# Shaping a nanobody against a HicB family antitoxin

A tyrosine on a β-strand is the only aromatic residue in the site examined here. The rest of the site combines further strand and loop residues with a helical surface of mixed hydrophobic and charged side chains. The target is a type II toxin-antitoxin system HicB family antitoxin from Chloroflexota, and the sequence may represent just one domain.

Target: MTRYRLPIEIQFLEEGYYLATSPALPGFLVQAETVEEVLRLAPGVAQRLIEAMREKGVPLPQALQSIEPPFHAELLVPV

The binder is a 125-residue nanobody (VHH), whose CDR loops are the usual source of contacts.

Starting design: DVQLVESGGGSVQAGGSLRLSCAASGKTFRINQMGWFRQAPGKEREGVAAGSTRDGRTYYADSVKGRFTVSLDNAENTVYLQMNSLKPEDTALYYCAAARVASSLFDLGSLYDYWGQGTQVTVSS

Predicted complex (target, then binder):
Amino acid sequence: MTRYRLPIEIQFLEEGYYLATSPALPGFLVQAETVEEVLRLAPGVAQRLIEAMREKGVPLPQALQSIEPPFHAELLVPV
Amino acid sequence: DVQLVESGGGSVQAGGSLRLSCAASGKTFRINQMGWFRQAPGKEREGVAAGSTRDGRTYYADSVKGRFTVSLDNAENTVYLQMNSLKPEDTALYYCAAARVASSLFDLGSLYDYWGQGTQVTVSS
């Protein structure tokens, strides 16, 4: 199983939604009413886009780096 | 979650026009691209046209460029397909589809999360 590092940026929109995009994966977009829902949806959306690119024979973007253990992650912790 | 309902299909003579509509309801804020696919009997489903709900970019299959126009009404969560100069080869069941991603890979069905039930377009010579 290949895993990729997907950096995302989450912005608050004027319409009252959050939008996630990624500099490493053009076409990746997730919009939801909360940051938590954006984070819940993001892995599946990214996976589907990557699978679609492979299906069409389009090379993955250079900035999308595959990773091996150990993994590093950051959490958003509400207090 | 998201439901899509197509309308506007029917029968028309070659050279005529039809306008398809697809209204989205439910959690429509998840939609970043809407598109149209078609499937004729005995053929594989193919992508026809799509539009991004965020930046308005549109995409077309070569077989329909110059004849078909996709447009989006984000306020109504509706996508339209204006089909002009129709040919018998355009006869198919037309499907509306919506995706949580926006991509120039508009014609890959696996990109799309939500699908309508289809509306029939028949073009007679």

Residues are numbered sequentially along each chain, not by an antibody convention. All structures here are predictions, and every verdict on binding rests on computation rather than experiment. In each round, a script makes one or more substitutions in the running best, and the variant is compared with that design. The starting design has no reliably predicted position on the target.

## Round 1: Arg30Ser + Ala102Ser

Binder Arg30 in CDR1 and Ala102 in CDR3 both become serine. Without a dependable starting pose, neither has known contacts.

The variant ranks about level with the starting design, which remains the running best. Removing a positive charge and adding small hydroxyl groups leaves the placement uncertain.

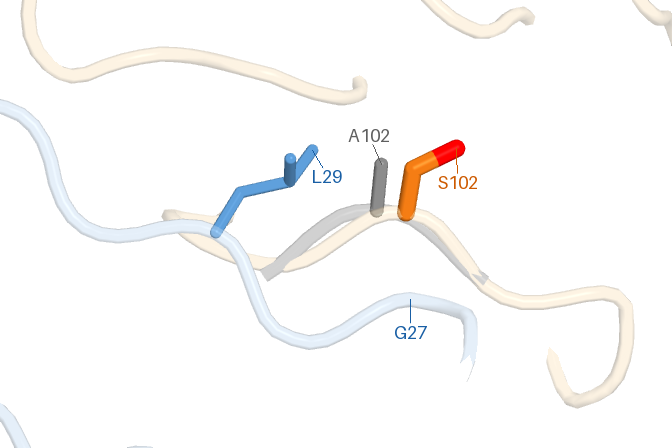
Ala102Ser near target Gly27 and Leu29, with the old side chain in gray, the new one in orange and target residues in blue. Each close-up shows one of several predicted models, with close polar atoms joined by dashes; some don't hold up in repeat predictions, and the text doesn't count them.

## Round 2: Arg30Leu + Ser110Glu

Binder Arg30 becomes hydrophobic, while Ser110 in CDR3 takes a negative charge. Neither original residue has an established partner.

By the model, this variant is less likely to bind, and it is dropped. Its pose is also unreliable, so contacts cannot explain the decline or assign it to either substitution.

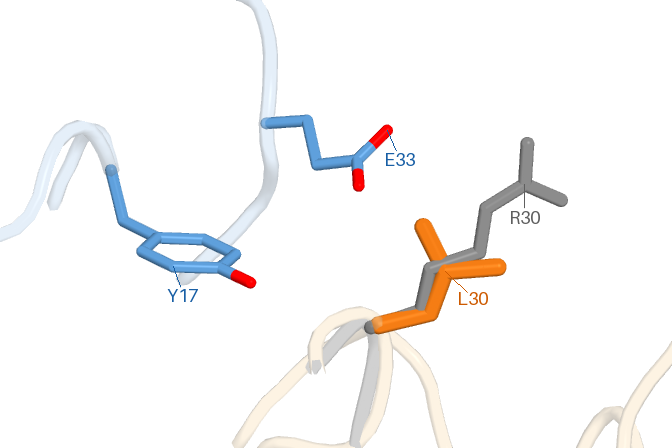
Arg30Leu near target Tyr17 and Glu33, with the old binder superimposed on the new pose.

## Round 3: Asp113Phe

An aromatic ring replaces binder Asp113, a CDR3 residue with no assignable contacts so far.

The design ranks lower and is set aside. This lone substitution accounts for the loss, but with neither version securely docked, the structural reason is unknown.

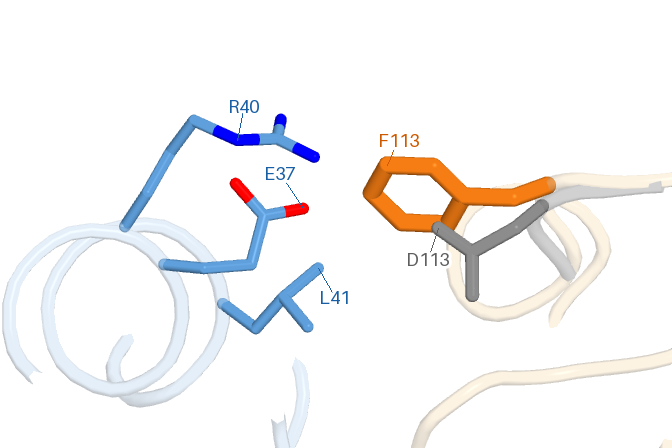
Asp113Phe near target Glu37, Arg40 and Leu41, with the old binder superimposed on the new pose.

## Round 4: Phe29His

In CDR1, binder Phe29, whose contacts are likewise undetermined, gives way to a smaller, more polar ring.

The ranking hardly moves, and the starting design stays. Neither version settles on the target, so the tie says little about which ring a formed interface would prefer.

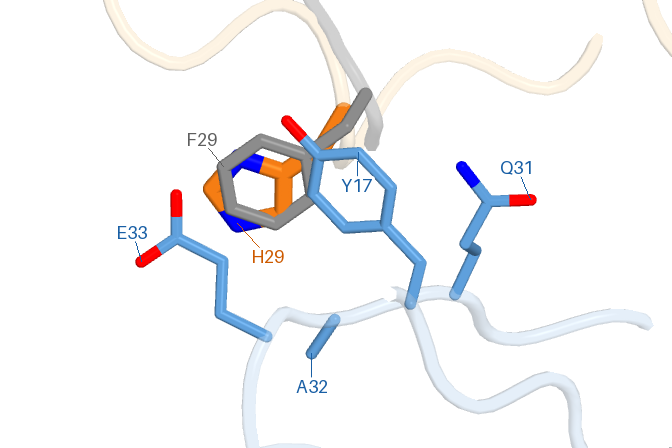
Phe29His beside target Tyr17, Gln31, Ala32 and Glu33.

## Round 5: Ala102Asp + Ser110Lys

Two small CDR3 residues, Ala102 and Ser110, acquire opposite charges. Neither has a defined partner beforehand.

The variant is far more likely to bind, by the model, and becomes the running best. A credible pose now appears. Binder Asp102 forms a backbone-to-backbone hydrogen bond with target Gly27, while Lys110 lies against target Ala52 and makes a salt bridge with Glu55.

Lysine plausibly suits this acidic stretch of helix, which would also fit the decline with glutamate in round 2. The bond at position 102 uses main-chain atoms and does not itself require aspartate. Since the substitutions arrive together, neither can claim the gain alone.

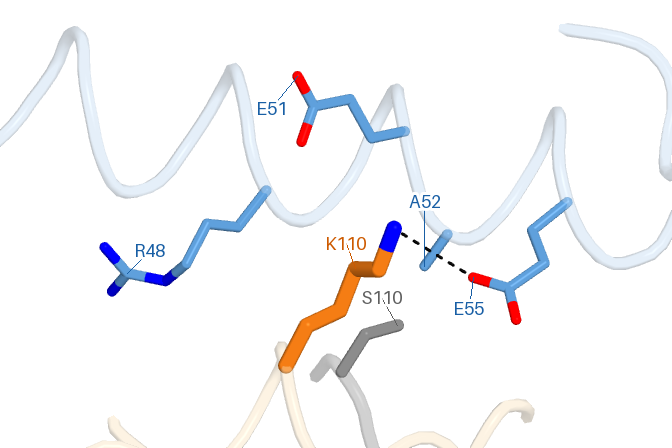
Ser110Lys beside target Arg48, Glu51, Ala52 and Glu55.

## Round 6: Phe29Leu + Asn32Ser

Both substitutions shrink CDR1 side chains. Binder Phe29 rests against target Tyr17, Gln31, Ala32 and Glu33, with a backbone hydrogen bond to Gln31. Binder Asn32 contacts target Leu29 and also hydrogen-bonds to Gln31.

This pair ranks far lower and is discarded. The pose is no longer dependable. Leucine lacks the broad aromatic face and serine has less reach than asparagine, so either could loosen the hold on the target's strand.

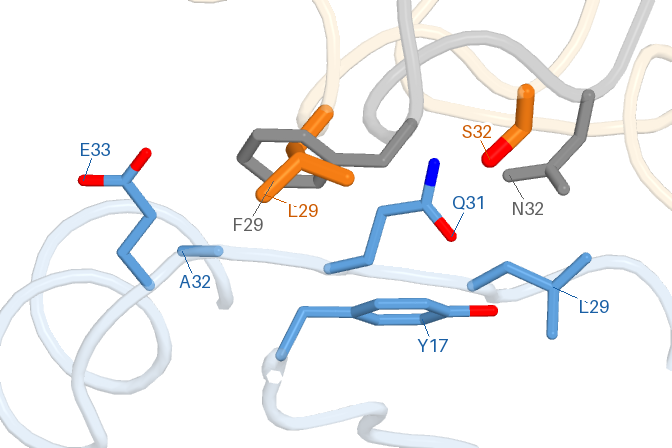
Phe29Leu + Asn32Ser beside target Tyr17, Leu29, Gln31, Ala32 and Glu33.

## Round 7: Asn32Glu

Binder Asn32, which touches target Leu29 and hydrogen-bonds to Gln31, is now exchanged by itself for glutamate.

Binding becomes much less likely, by the model, so asparagine stays. No reliable pose survives. Glutamate is longer, charged and unable to donate a side-chain hydrogen bond. Together with the serine variant, this suggests that a compact, neutral amide fits here.

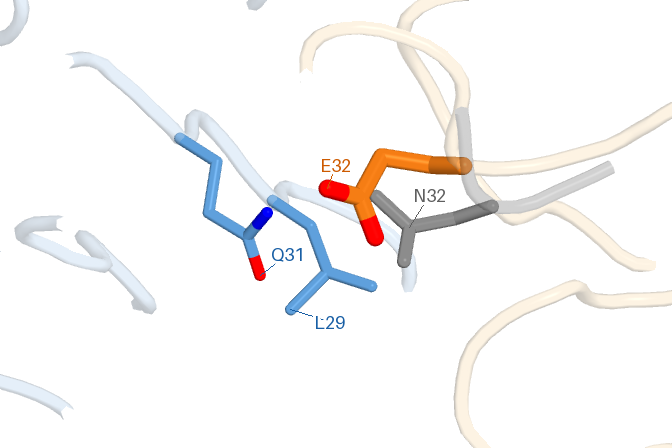
Asn32Glu beside target Leu29 and Gln31.

## Round 8: Leu111Ile

Binder Leu111 in CDR3 sits against Arg48, Leu49 and Ala52 on the target's helix. Isoleucine keeps its size but branches closer to the backbone.

The two designs rank about the same, and the running best keeps leucine. Ile111 only grazes target Arg48 and Ala52, while binder Lys110 gains contact with target Glu51. That gain may offset the looser packing.

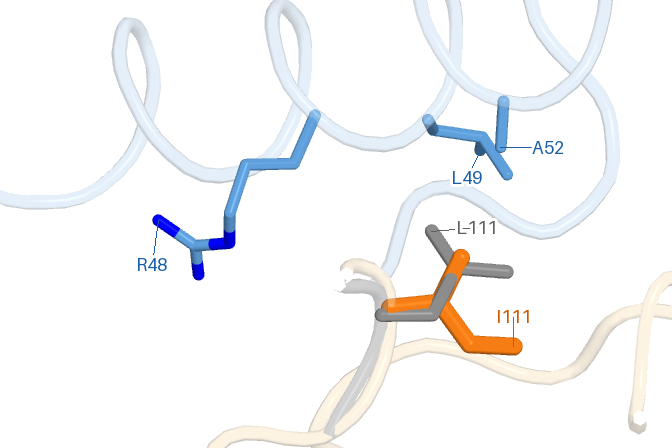
Leu111Ile beside target Arg48, Leu49 and Ala52.

## Round 9: Arg100Thr + Asp107Tyr

Two charges leave CDR3. Binder Arg100 lightly brushes target Leu29, Gln31, Leu41 and Val45, and binder Asp107 forms a salt bridge with target Lys56.

The variant ranks much lower and is not kept. Thr100 packs against target Val45 and Tyr107 against Lys56, but the salt bridge is gone, and binder Leu108 loses contact with target Glu55. The new packing may be a poor trade for the charge pair, although losing arginine could also matter.

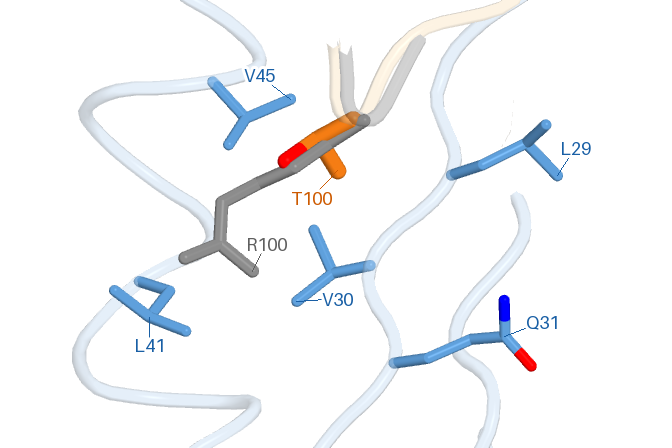
Arg100Thr among target Leu29, Val30, Gln31, Leu41 and Val45.

## Round 10: Arg54Met + Asp107Gly

Binder Arg54 in CDR2, which lies against target Leu29, becomes methionine. Asp107, the partner of target Lys56, becomes glycine.

The model makes this design far less likely to bind, and the running best is unchanged. Its placement becomes uncertain. Methionine could in principle pack against leucine, whereas glycine cannot form a salt bridge and adds flexibility. That points toward position 107 without clearing position 54.

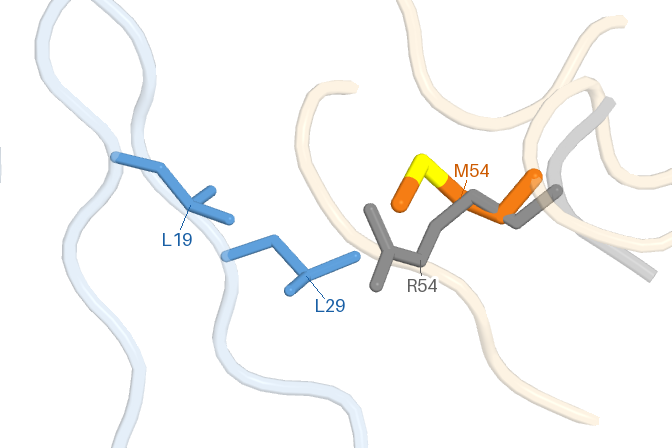
Arg54Met near target Leu19 and Leu29.

## Round 11: Asp107Thr + Asp113Glu

Both CDR3 aspartates form salt bridges, Asp107 with target Lys56 and Asp113 with target Arg48. One substitution removes a charge, and the other extends its reach.

The pair ranks far below the running best and is rejected. The model no longer finds a convincing pose. Every replacement of Asp107 has accompanied a large decline, suggesting that its charge matters, though each came with another substitution. The longer glutamate may also disturb the pairing with Arg48.

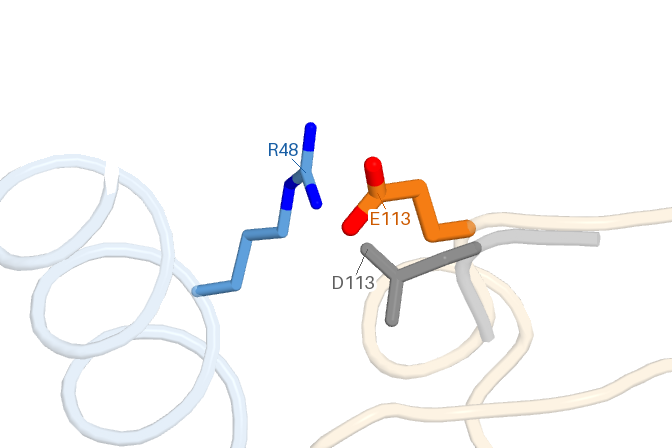
Asp113Glu beside target Arg48.

## Round 12: Leu105Asp

Binder Leu105 in CDR3 nestles against target Ala52, Met53 and Lys56. Aspartate has a similar branched shape but carries a negative charge.

By the model, the variant is far less likely to bind, so leucine is retained. The pose loses its definition. Although target Lys56 is nearby, this patch probably needs hydrophobic packing: burying a carboxylate against alanine and methionine strips away its water with little compensation.

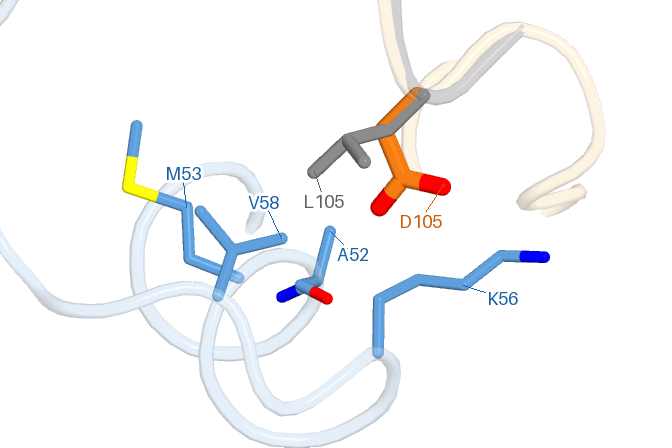
Leu105Asp near target Ala52, Met53, Lys56 and Val58, with the variant superimposed on the earlier design's pose.

## Round 13: Ser103Thr + Leu108Thr

Two CDR3 positions become threonine. Binder Ser103 makes only slight contact with target Leu49, while Leu108 spans target Ala52, Glu55 and Lys56.

This design ranks higher and takes over as the running best. Thr103 now packs against Leu49, probably helped by its extra methyl group, and Thr108 keeps only the Ala52 contact. Binder Lys110 leaves Ala52 and gains a salt bridge with target Glu51. Closer packing and better charge pairing could both contribute, and the substitutions' shares remain unresolved.

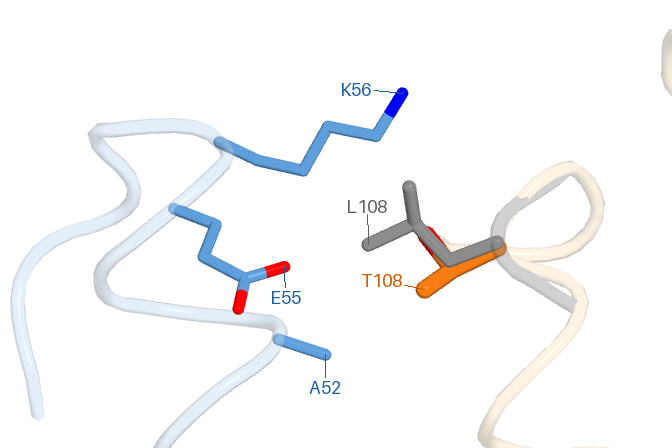
Leu108Thr beside target Ala52, Glu55 and Lys56.

## Round 14: Asp102Glu + Thr103Leu

Adjacent CDR3 side chains grow. Binder Asp102 hydrogen-bonds to target Gly27 through the two backbones, and Thr103 rests on target Leu49.

The ranking falls sharply, and both substitutions are dropped. The variant has no trustworthy pose. Main-chain bonding requires a close approach, so added bulk at either position may hold the loop too far from the target.

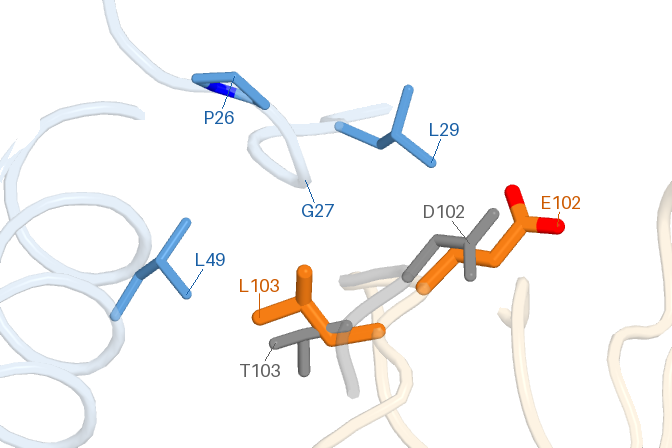
Asp102Glu + Thr103Leu near target Pro26, Gly27, Leu29 and Leu49.

## Round 15: Arg30Ile

In CDR1, binder Arg30 forms a salt bridge with target Glu37. Isoleucine replaces it with a shorter, uncharged side chain.

The variant is more likely to bind, by the model, and is the new running best. Ile30 packs against target Gln31, and binder Arg100 gains a hydrogen bond to the Gln31 backbone. A closer fit along the strand apparently outweighs the lost salt bridge. Serine and leucine brought no gain here earlier, but both came with other substitutions in a binder lacking a settled pose.

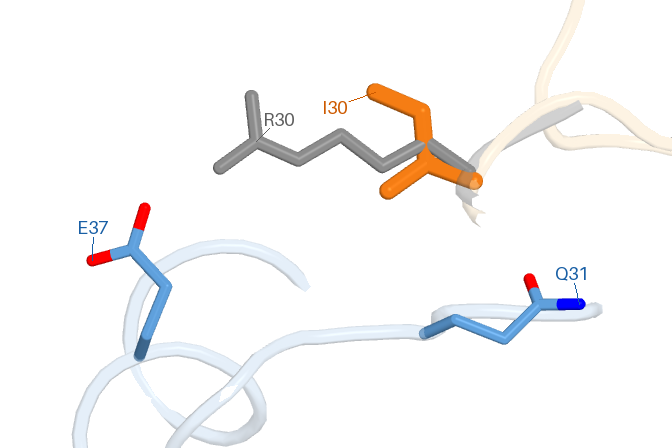
Arg30Ile near target Gln31 and Glu37.

## Round 16: Asp102Ala + Thr108Leu

Both CDR3 positions return to their starting residues. Beforehand, binder Asp102 makes its backbone bond with target Gly27, and Thr108 touches target Ala52.

The reversion ranks lower, so aspartate and threonine remain. Ala102 preserves the backbone bond, and Leu108 again covers target Ala52, Glu55 and Lys56. Elsewhere, binder Phe29 loses its backbone bond to target Gln31, Ile30 loses its packing there, and Lys110 loses its salt bridge with target Glu51.

That bridge appeared alongside Thr108, so leucine may hinder it, although position 102 is an alternative explanation. More contact at one position can accompany a poorer interface overall.

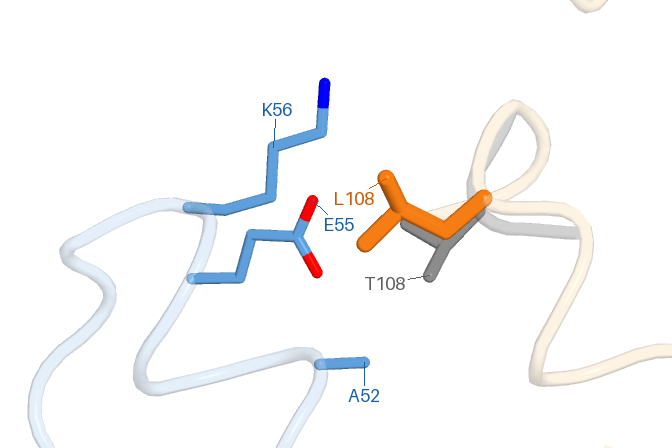
Thr108Leu beside target Ala52, Glu55 and Lys56.

## Round 17: Phe29Leu + Leu111Ala

Hydrophobic side chains shrink in CDR1 and CDR3. Binder Phe29 lies against target Tyr17, Gln31 and Ala32, with a backbone bond to Gln31, while Leu111 covers target Arg48, Leu49 and Ala52.

Binding is far less likely, by the model, and the running best stands. The variant cannot be placed reliably. Both substitutions remove packing surface, and either could be responsible. Phe29Leu has now accompanied two large declines, neither in isolation.

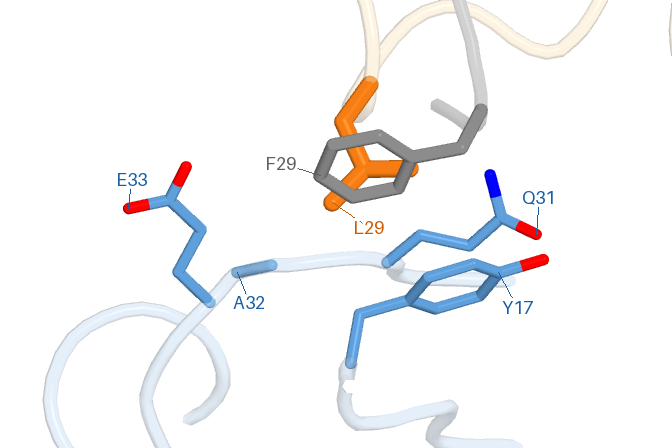
Phe29Leu beside target Tyr17, Gln31, Ala32 and Glu33.

## The final design

The overall best is the round 15 design, carrying Arg30Ile + Ala102Asp + Ser103Thr + Leu108Thr + Ser110Lys. It ranks far above the starting design, and its interface is predicted with confidence.

Final design: DVQLVESGGGSVQAGGSLRLSCAASGKTFIINQMGWFRQAPGKEREGVAAGSTRDGRTYYADSVKGRFTVSLDNAENTVYLQMNSLKPEDTALYYCAAARVDTSLFDTGKLYDYWGQGTQVTVSS

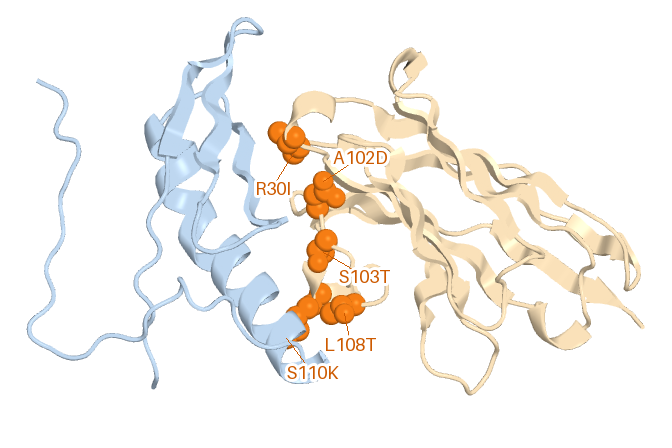
The whole final complex, with the target in pale blue, the binder in pale orange and side chains that differ from the start as orange spheres.

## What this target wants from a binder

Along the target's strands, the predictions favor close packing with hydrogen bonds to Gln31. The binder supplies aromatic Phe29 against target Tyr17, hydrophobic Ile30 against Gln31, and the compact amide of Asn32. Binder Arg100 bonds to the Gln31 backbone, Arg54 rests on target Leu29, and Lys27 pairs with target Glu33, though none of these three is tested alone. Binder position 102 meets target Gly27 through its backbone, and aspartate is the residue retained there.

On the helix, the predictions favor hydrophobic contact bordered by complementary charges. Binder Leu105 and Leu111 cover the patch around target Leu49, Ala52 and Met53, with isoleucine tolerated at 111 and small threonines at 103 and 108. Binder Asp107 pairs with target Lys56, Asp113 with Arg48, and Lys110 with Glu51 and Glu55.

The clearest things to avoid, by the model, are acidic residues at binder positions 32 and 105 and phenylalanine at 113. Paired substitutions also caution against removing the charge at 107, enlarging 102 and 103 together, or trimming the side chains at 29 and 111.